Designing a minibinder against a DUF2505 domain-containing protein

The target was a DUF2505 domain-containing protein from Actinomycetota.

Target sequence: MTLDVHQNFPGSVDQVRAMLTDPDYARNRAEQTGSISCEVTVTAGTGGATEVTIKRVLPANLPSFASSLVGPNLEVNEQQTWAPAAGGACTAQFEVTFSGPLGASGVITLSGAGDQTTAHTTATIKSTVPFVGGKLEKMAQEQLIKYLAKDEELGRDWLSR

Starting binder sequence: MALLIAFLEAIASGAPKEEVYRTAAEVIDEFEEMLEEAEDEDEEEEEEIEEMISLVMSIILIYARNQ

Every structure and binding outcome described here was computed, and none was measured.

1. The first design introduced Met57Ser/Leu61Pro/Asn66Tyr into helix 3 of the starting binder, the initial working design. On the target, Met57 had touched Lys135, Leu136 and Met139, Leu61 had met Leu74, Leu102 and Leu136, and Asn66 had hydrogen-bonded to the Val70 backbone. Predicted binding went down sharply, and the design was dropped. The complex could not be modelled reliably. Serine removes nonpolar surface and proline disrupts helices, so both were plausible causes.

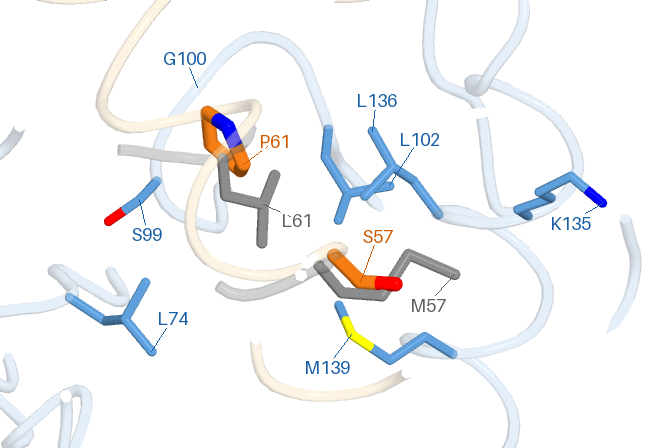
Leu61Pro and Met57Ser are overlaid on the earlier pose near target Leu74, Leu102, Leu136 and Met139, with old side chains gray, new ones orange and target residues blue. These views use one predicted model apiece and draw its polar contacts as dashes; the description keeps to bonds found in a majority of the models.

2. Asp29Tyr/Met57Arg/Ala64Val altered helices 2 and 3. Asp29 had formed a salt bridge with target Lys135, Met57 had lain against that lysine and its nonpolar neighbors, and Ala64 had touched target Pro101. According to the prediction, these mutations made the binder far worse at holding the target, and they were discarded. No trustworthy binding arrangement emerged. Arginine may have been repelled by the lysine, and valine may have crowded the proline.

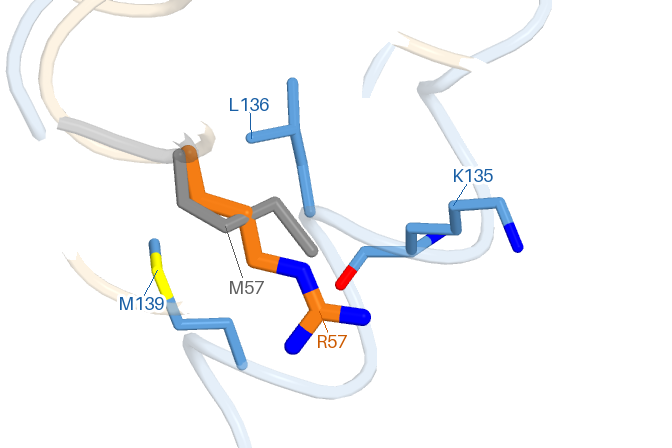
Met57Arg is overlaid on the earlier pose beside target Lys135, Leu136 and Met139.

3. Glu32Asp/Asn66Ser shortened two polar side chains. Glu32, in helix 2, had paired with target Lys135, and Asn66 had bonded to the backbone of target Val70. The binder was expected to bind less tightly, so the working design stood. Asp32 kept its salt bridge, although binder Asp29 lost its own, and Ser66 found no lasting partner. Serine was probably too short to reach the target backbone.

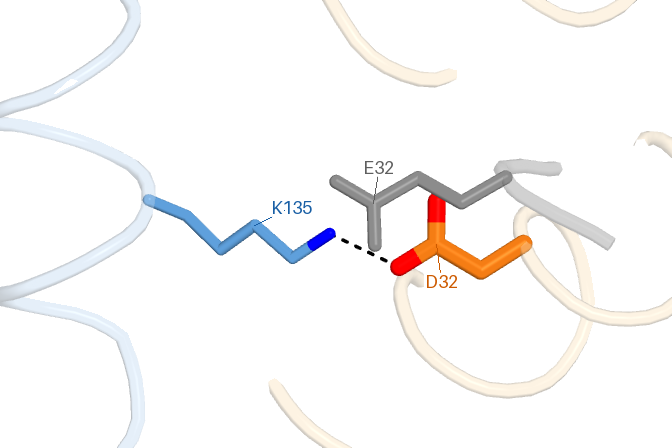
Glu32Asp is shown with target Lys135.

4. Ala24Glu/Tyr63Phe changed residues in helices 2 and 3 that had only grazed target Val132 and Val70, respectively. The computed effect on binding was strongly detrimental, and neither mutation was kept. Glu24 now pressed against Val132, while Phe63 still only grazed Val70. Binder Glu18 and Arg22 lost target Phe131, and the Asp29 salt bridge disappeared. A larger, charged residue beside valine may have unsettled helix 2, though the missing tyrosine hydroxyl could also have mattered.

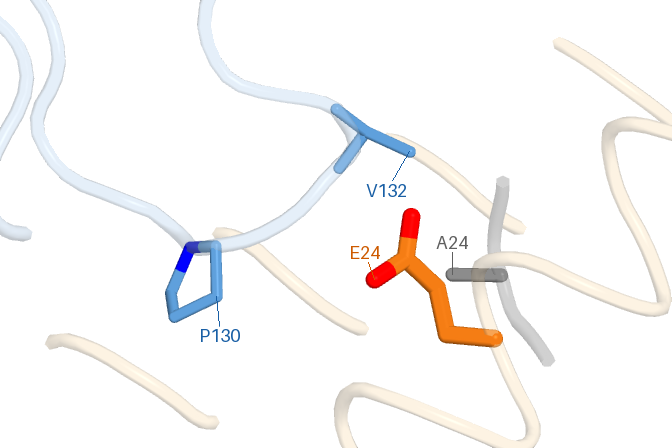
Ala24Glu is shown near target Pro130 and Val132.

5. In Ile5Leu/Asp29Glu/Met34Arg, only Asp29 had previously had a steady partner, target Lys135. Relative to the working design, the mutations seemed to leave modelled complex formation essentially unaffected, and they were not adopted. None of the new side chains engaged the target consistently. The salt bridge from position 29 therefore appeared dispensable, perhaps because binder Glu32 still paired with the same lysine.

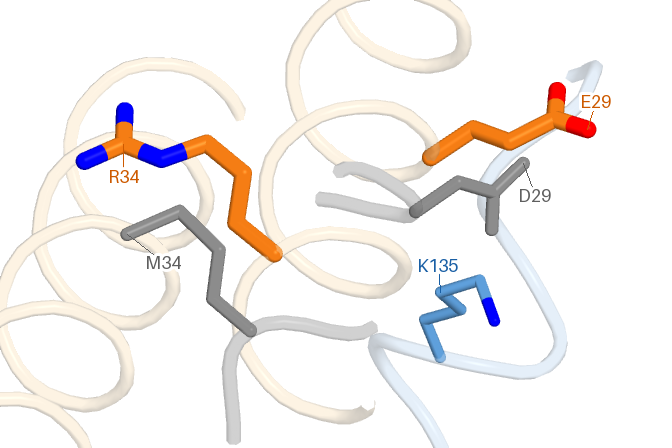
Asp29Glu and Met34Arg are shown with target Lys135.

6. Glu32Met/Ala64Gly/Arg65Glu replaced the glutamate paired with target Lys135, the alanine against target Pro101, and a helix 3 arginine hydrogen-bonded to target Ser99 and the Asn73 backbone. Carrying these mutations, the binder was severely impaired in predicted binding and was set aside. Met32 made no stable contact, Gly64 scarcely reached the target, and Glu65 touched target Ser99 and bonded to the backbone of target Glu75. Glycine may have loosened the helix, and the two glutamates may have repelled each other.

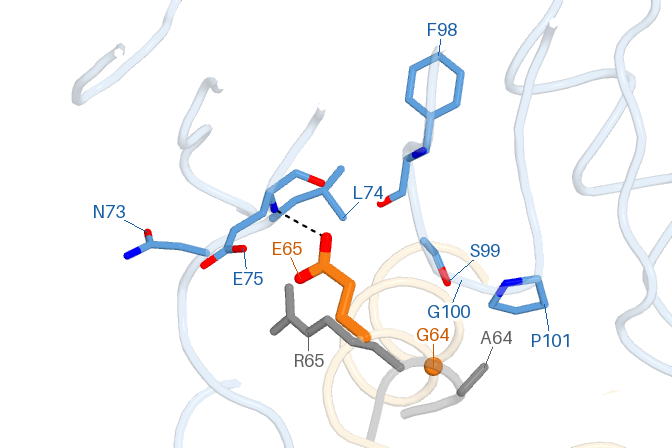
Arg65Glu and Ala64Gly are shown near target Asn73, Glu75, Ser99 and Pro101.

7. Ile11Glu/Tyr63Gly replaced a helix 1 isoleucine resting on target Leu69 and Val70, along with the tyrosine at the edge of that valine. Computed binding went down steeply, and the design was rejected. Both new residues only brushed the target, and binder Leu55 and Ile59 lost target Leu62. A charge probably suited this nonpolar patch poorly, while glycine may have destabilized helix 3.

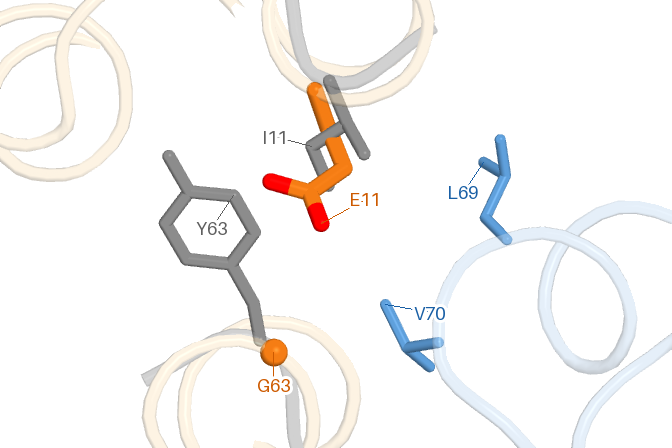
Ile11Glu and Tyr63Gly are shown with target Leu69 and Val70.

8. Ile60Val/Tyr63Val/Ala64Leu lay entirely in helix 3. Ile60 had lightly touched target Val132 and Leu136, Tyr63 had skimmed target Val70, and Ala64 had sat against target Pro101. According to the prediction, the binder became much worse at holding the target, so the working design remained. Its placement was too uncertain to assign contacts. Leucine may have been too bulky at position 64, and valine generally favors helices poorly.

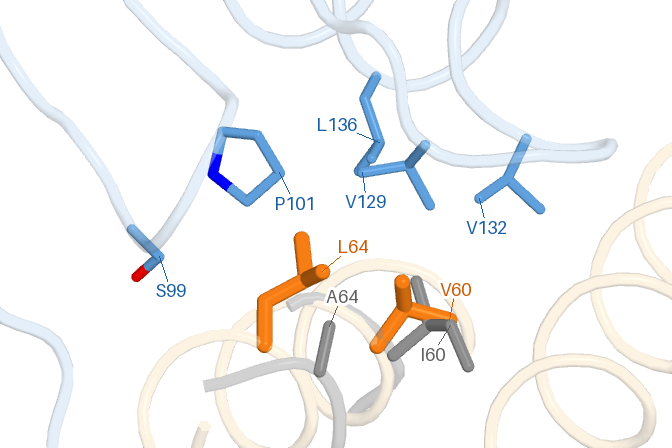
Ala64Leu and Ile60Val are overlaid on the earlier pose near target Pro101, Val132 and Leu136.

9. Ile11Met/Tyr21Leu/Ala25Leu changed helices 1 and 2. On the target, Ile11 had covered Leu69 and Val70, Tyr21 had met Val129 and Pro130, and Ala25 had touched Phe131. The binder was expected to bind far less tightly and was not retained. Met11 kept only Val70, Leu21 preserved the tyrosine's partners, and Leu25 added target Val132 and Lys135. These contacts did not explain so large a decline.

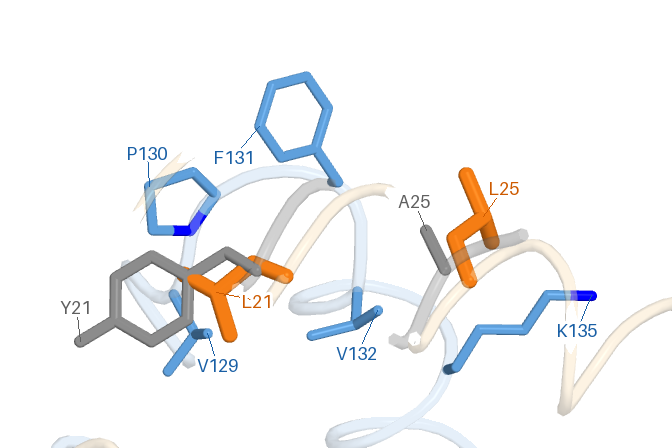
Tyr21Leu and Ala25Leu are shown with target Val129, Pro130, Phe131, Val132 and Lys135.

10. Ala25Asp/Ile28Val/Arg65Ala changed two helix 2 residues, which had touched target Phe131 and Lys135 respectively, and the arginine bonded to target Asn73 and Ser99. The predicted effect on binding was favorable, and this became the working design. Asp25 lay against target Phe131 and Val132 and formed a salt bridge with Lys135, while binder Glu32 lost its bridge. Val28 still touched the lysine, and Ala65 rested on Ser99. Position 25 may have offered a better place for the negative charge, although no mutation was tested alone. The arginine's hydrogen bonds were apparently unnecessary.

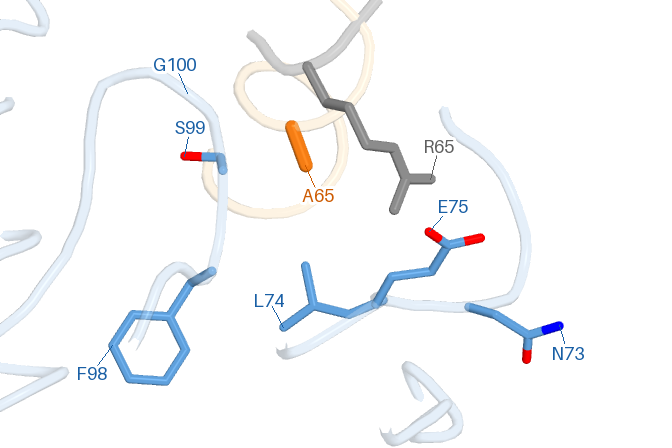
Arg65Ala is shown near target Asn73, Leu74, Glu75 and Ser99.

11. Ile11Phe/Ala38Leu/Leu55Met altered one residue in each helix. Ile11 had touched target Leu69 and Val70, Ala38 had lacked a regular partner, and Leu55 had met target Pro63. The mutations seemed to leave predicted complex formation about the same and were not carried forward. Phe11 additionally reached target Phe65 and Ala66, Leu38 stayed unengaged, and Met55 kept Pro63. The patch apparently had room for an aromatic ring, without any evident benefit.

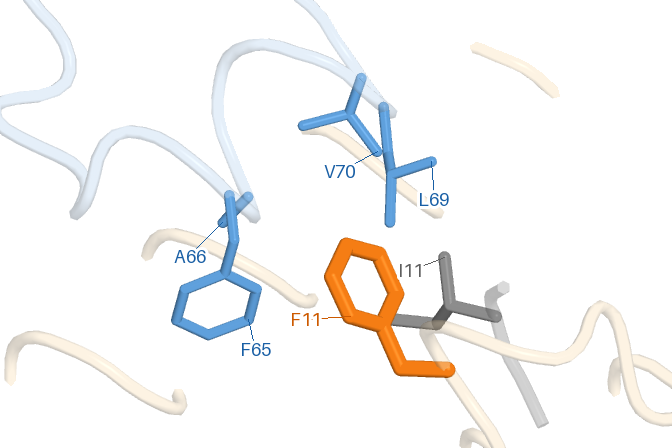
Ile11Phe is shown with target Phe65, Ala66, Leu69 and Val70.

12. Glu18His/Tyr63His replaced a helix 2 glutamate that by then only brushed target Phe131 and the tyrosine that had settled onto target Val70. Carrying both histidines, the binder was greatly impaired in computed binding and was dropped. His18 lay against Phe131 and His63 kept Val70, but binder Met57 lost target Val132 and Met139. Every design replacing Tyr63 had fared badly, suggesting a role beyond its modest contact, although other mutations were always present.

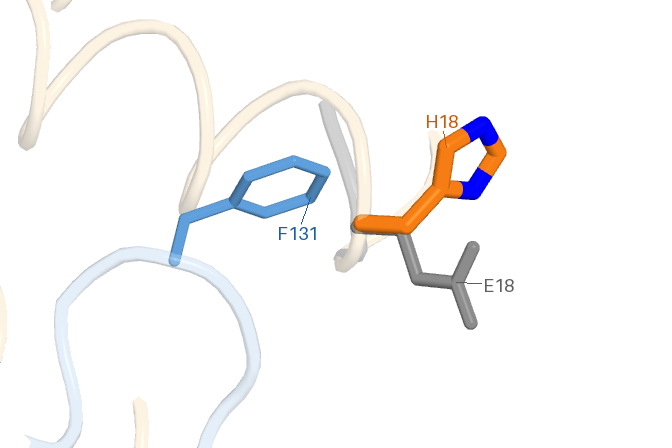
Glu18His is shown beside target Phe131.

13. Asp25Gly/Ile62Gln replaced the aspartate paired with target Lys135 and a helix 3 isoleucine lying among target Ala60, Val70, Gly71 and Leu74. Modelled binding went down, and the working design stood. Gly25 lost the salt bridge and hardly met the target. Gln62 hydrogen-bonded to the backbone of target Val70 and Asn73 but no longer touched Ala60 or Leu74. The new bonds probably failed to repay the lost nonpolar contact, the lost charge pair, or both.

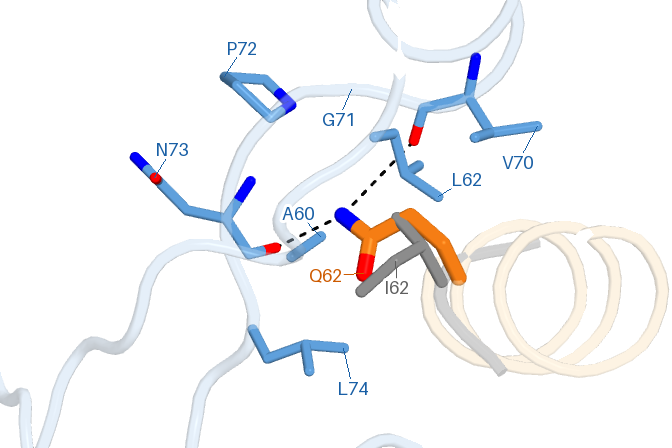
Ile62Gln is shown with target Ala60, Val70, Gly71, Asn73 and Leu74.

14. Leu3Arg/Glu18Met/Ser58Lys changed one residue per helix. Leu3 had made no consistent contact, while Glu18 and Ser58 had only skimmed target Phe131 and Leu62, respectively. According to the prediction, these mutations made the binder better at holding the target, and all entered the working design. Met18 covered target Pro130 and Phe131. Lys58 lay along target Leu62 and hydrogen-bonded to the backbone of target Ala60, a use for both its carbon chain and its amino group. Since Arg3 remained unengaged, the other two were the likelier contributors.

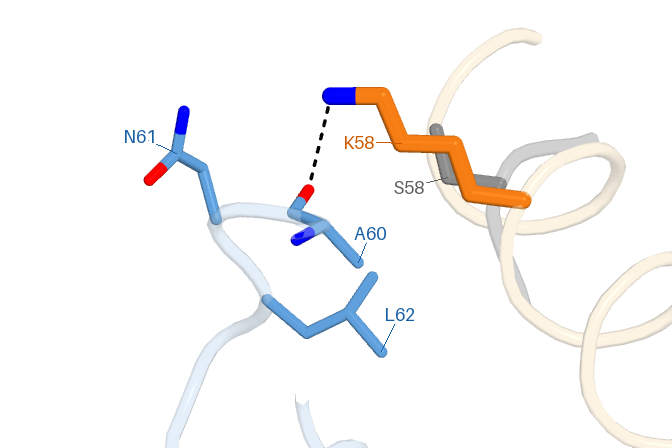
Ser58Lys is shown with target Ala60, Asn61 and Leu62.

15. Asp25Ala/Lys58Glu restored the original alanine in place of the partner of target Lys135 and reversed the charge of the residue bonded to target Ala60. The binder was expected to bind less tightly, so neither mutation was kept. Ala25 touched only target Phe131, and Glu58 kept target Leu62 without the hydrogen bond, which a charged glutamate cannot donate. Either loss could have contributed, and a renewed salt bridge from binder Glu32 apparently did not compensate.

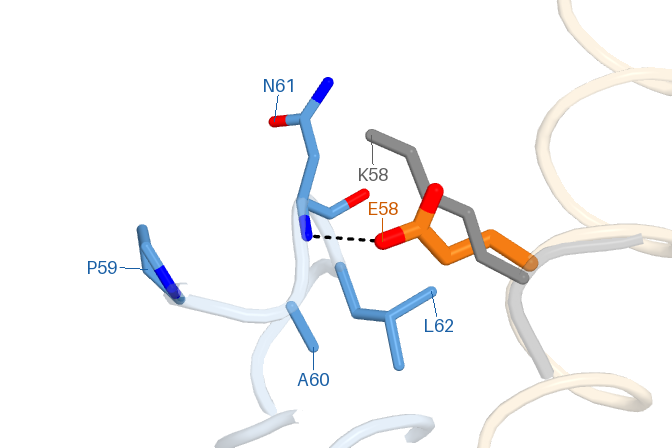
Lys58Glu is shown near target Pro59, Ala60, Asn61 and Leu62.

16. Asp25Ala/Leu55Met/Ile62Gln replaced the aspartate paired with target Lys135, the leucine on target Pro63, and the isoleucine on target Val70 and Leu74. The predicted effect on binding was detrimental, and the design was discarded. Ala25 lost the salt bridge, Met55 kept Pro63, and Gln62 retained both partners while bonding to the backbone of target Gly71 and Asn73. Leu55Met had been tolerated in design 11, so the missing aspartate or the cost of burying a polar amide seemed the likelier cause.

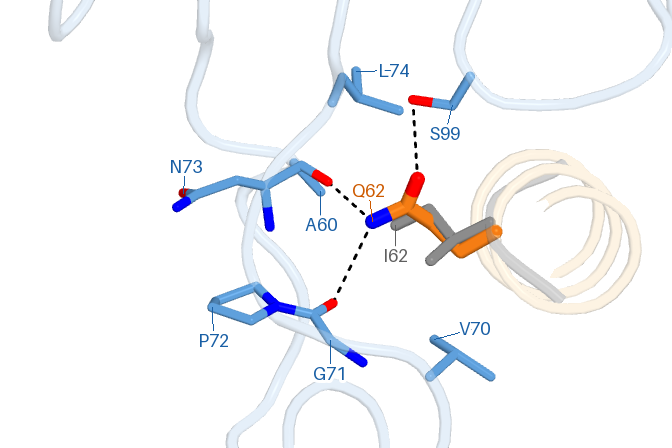
Ile62Gln is shown near target Val70, Gly71, Asn73 and Leu74.

17. Met57Leu/Ile62Leu exchanged two nonpolar residues in helix 3. Met57 had contacted target Lys135, Leu136 and Met139, and Ile62 had contacted target Val70 and Leu74. Relative to the working design, the pair seemed to favor modelled complex formation, and it was adopted. Both leucines kept those partners, while contacts shifted elsewhere, with binder Ala12 reaching target Leu69 and binder Leu55 regaining target Leu62. Leucine's shape or its strong preference for helices may have helped, but the contacts alone gave no clear reason.

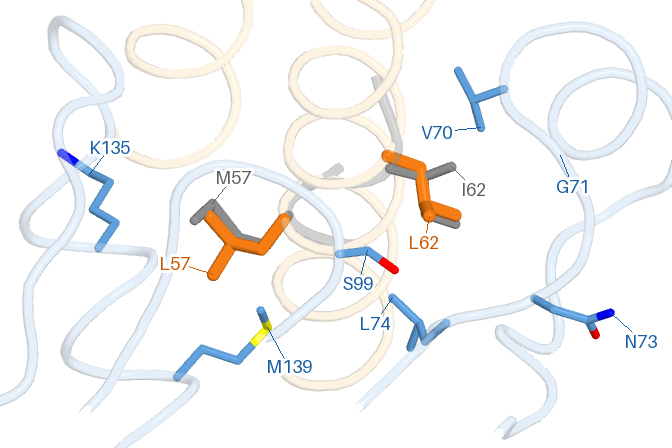
Ile62Leu and Met57Leu are shown with target Val70, Leu74, Lys135 and Met139.

18. Ala12Ile/Val27Ala enlarged the helix 1 alanine on target Leu69 and trimmed a helix 2 valine that had no steady target partner. Carrying these mutations, the binder was essentially unchanged in predicted binding, and the working design stood. Ile12 only grazed Leu69, and Ala27 stayed out of the interface. The added bulk apparently found no useful surface to cover.

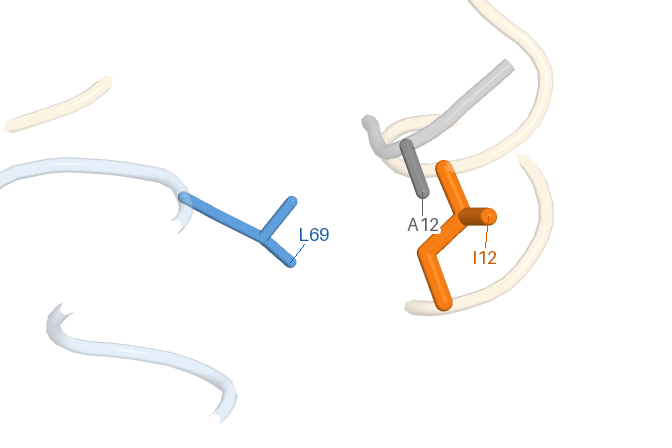
Ala12Ile is shown beside target Leu69.

Design 17 was the best overall and was predicted to bind far better than the starting binder, with a confidently modelled interface. It carried Leu3Arg/Glu18Met/Ala25Asp/Ile28Val/Met57Leu/Ser58Lys/Ile62Leu/Arg65Ala, accumulated from designs 10, 14 and 17.

Final binder sequence: MARLIAFLEAIASGAPKMEVYRTADEVVDEFEEMLEEAEDEDEEEEEEIEEMISLVLKIILLYAANQ

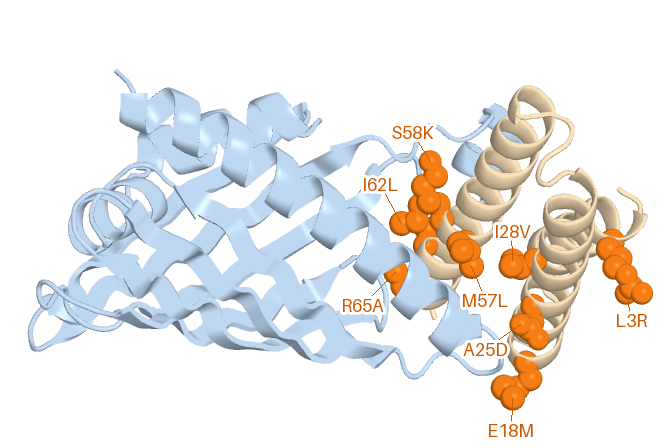
The final complex is shown with the target pale blue, the binder pale orange, and side chains differing from the start as orange spheres.

For this target, the predictions favored a mostly nonpolar binding face with a few well-placed polar groups. On helix 3, that meant leucine at 57 against target Lys135, Leu136 and Met139, leucine at 61 against target Leu102 and Leu136, and leucine at 62 against target Val70 and Leu74, supported by binder Leu55 and Ile59. Alanines at 64 and 65 suited the target loop bearing Ser99 and Pro101, while lysine at 58 and asparagine at 66 reached the target backbone. On helix 2, the predictions favored methionine at 18 and tyrosine at 21 over target Pro130 and Phe131, with aspartate at 25 facing target Lys135. Helix 1 supplied nonpolar residues at 8, 11 and 12 for target Phe65 and Leu69.

The predictions disfavored designs with proline or glycine in helix 3, polar or charged residues at binder positions 11, 57 or 62, glutamate at 24, 58 or 65, or replacements for binder Asp25, Tyr63, Ala64 or Asn66. Because mutations always came in groups, each of these preferences remained an inference.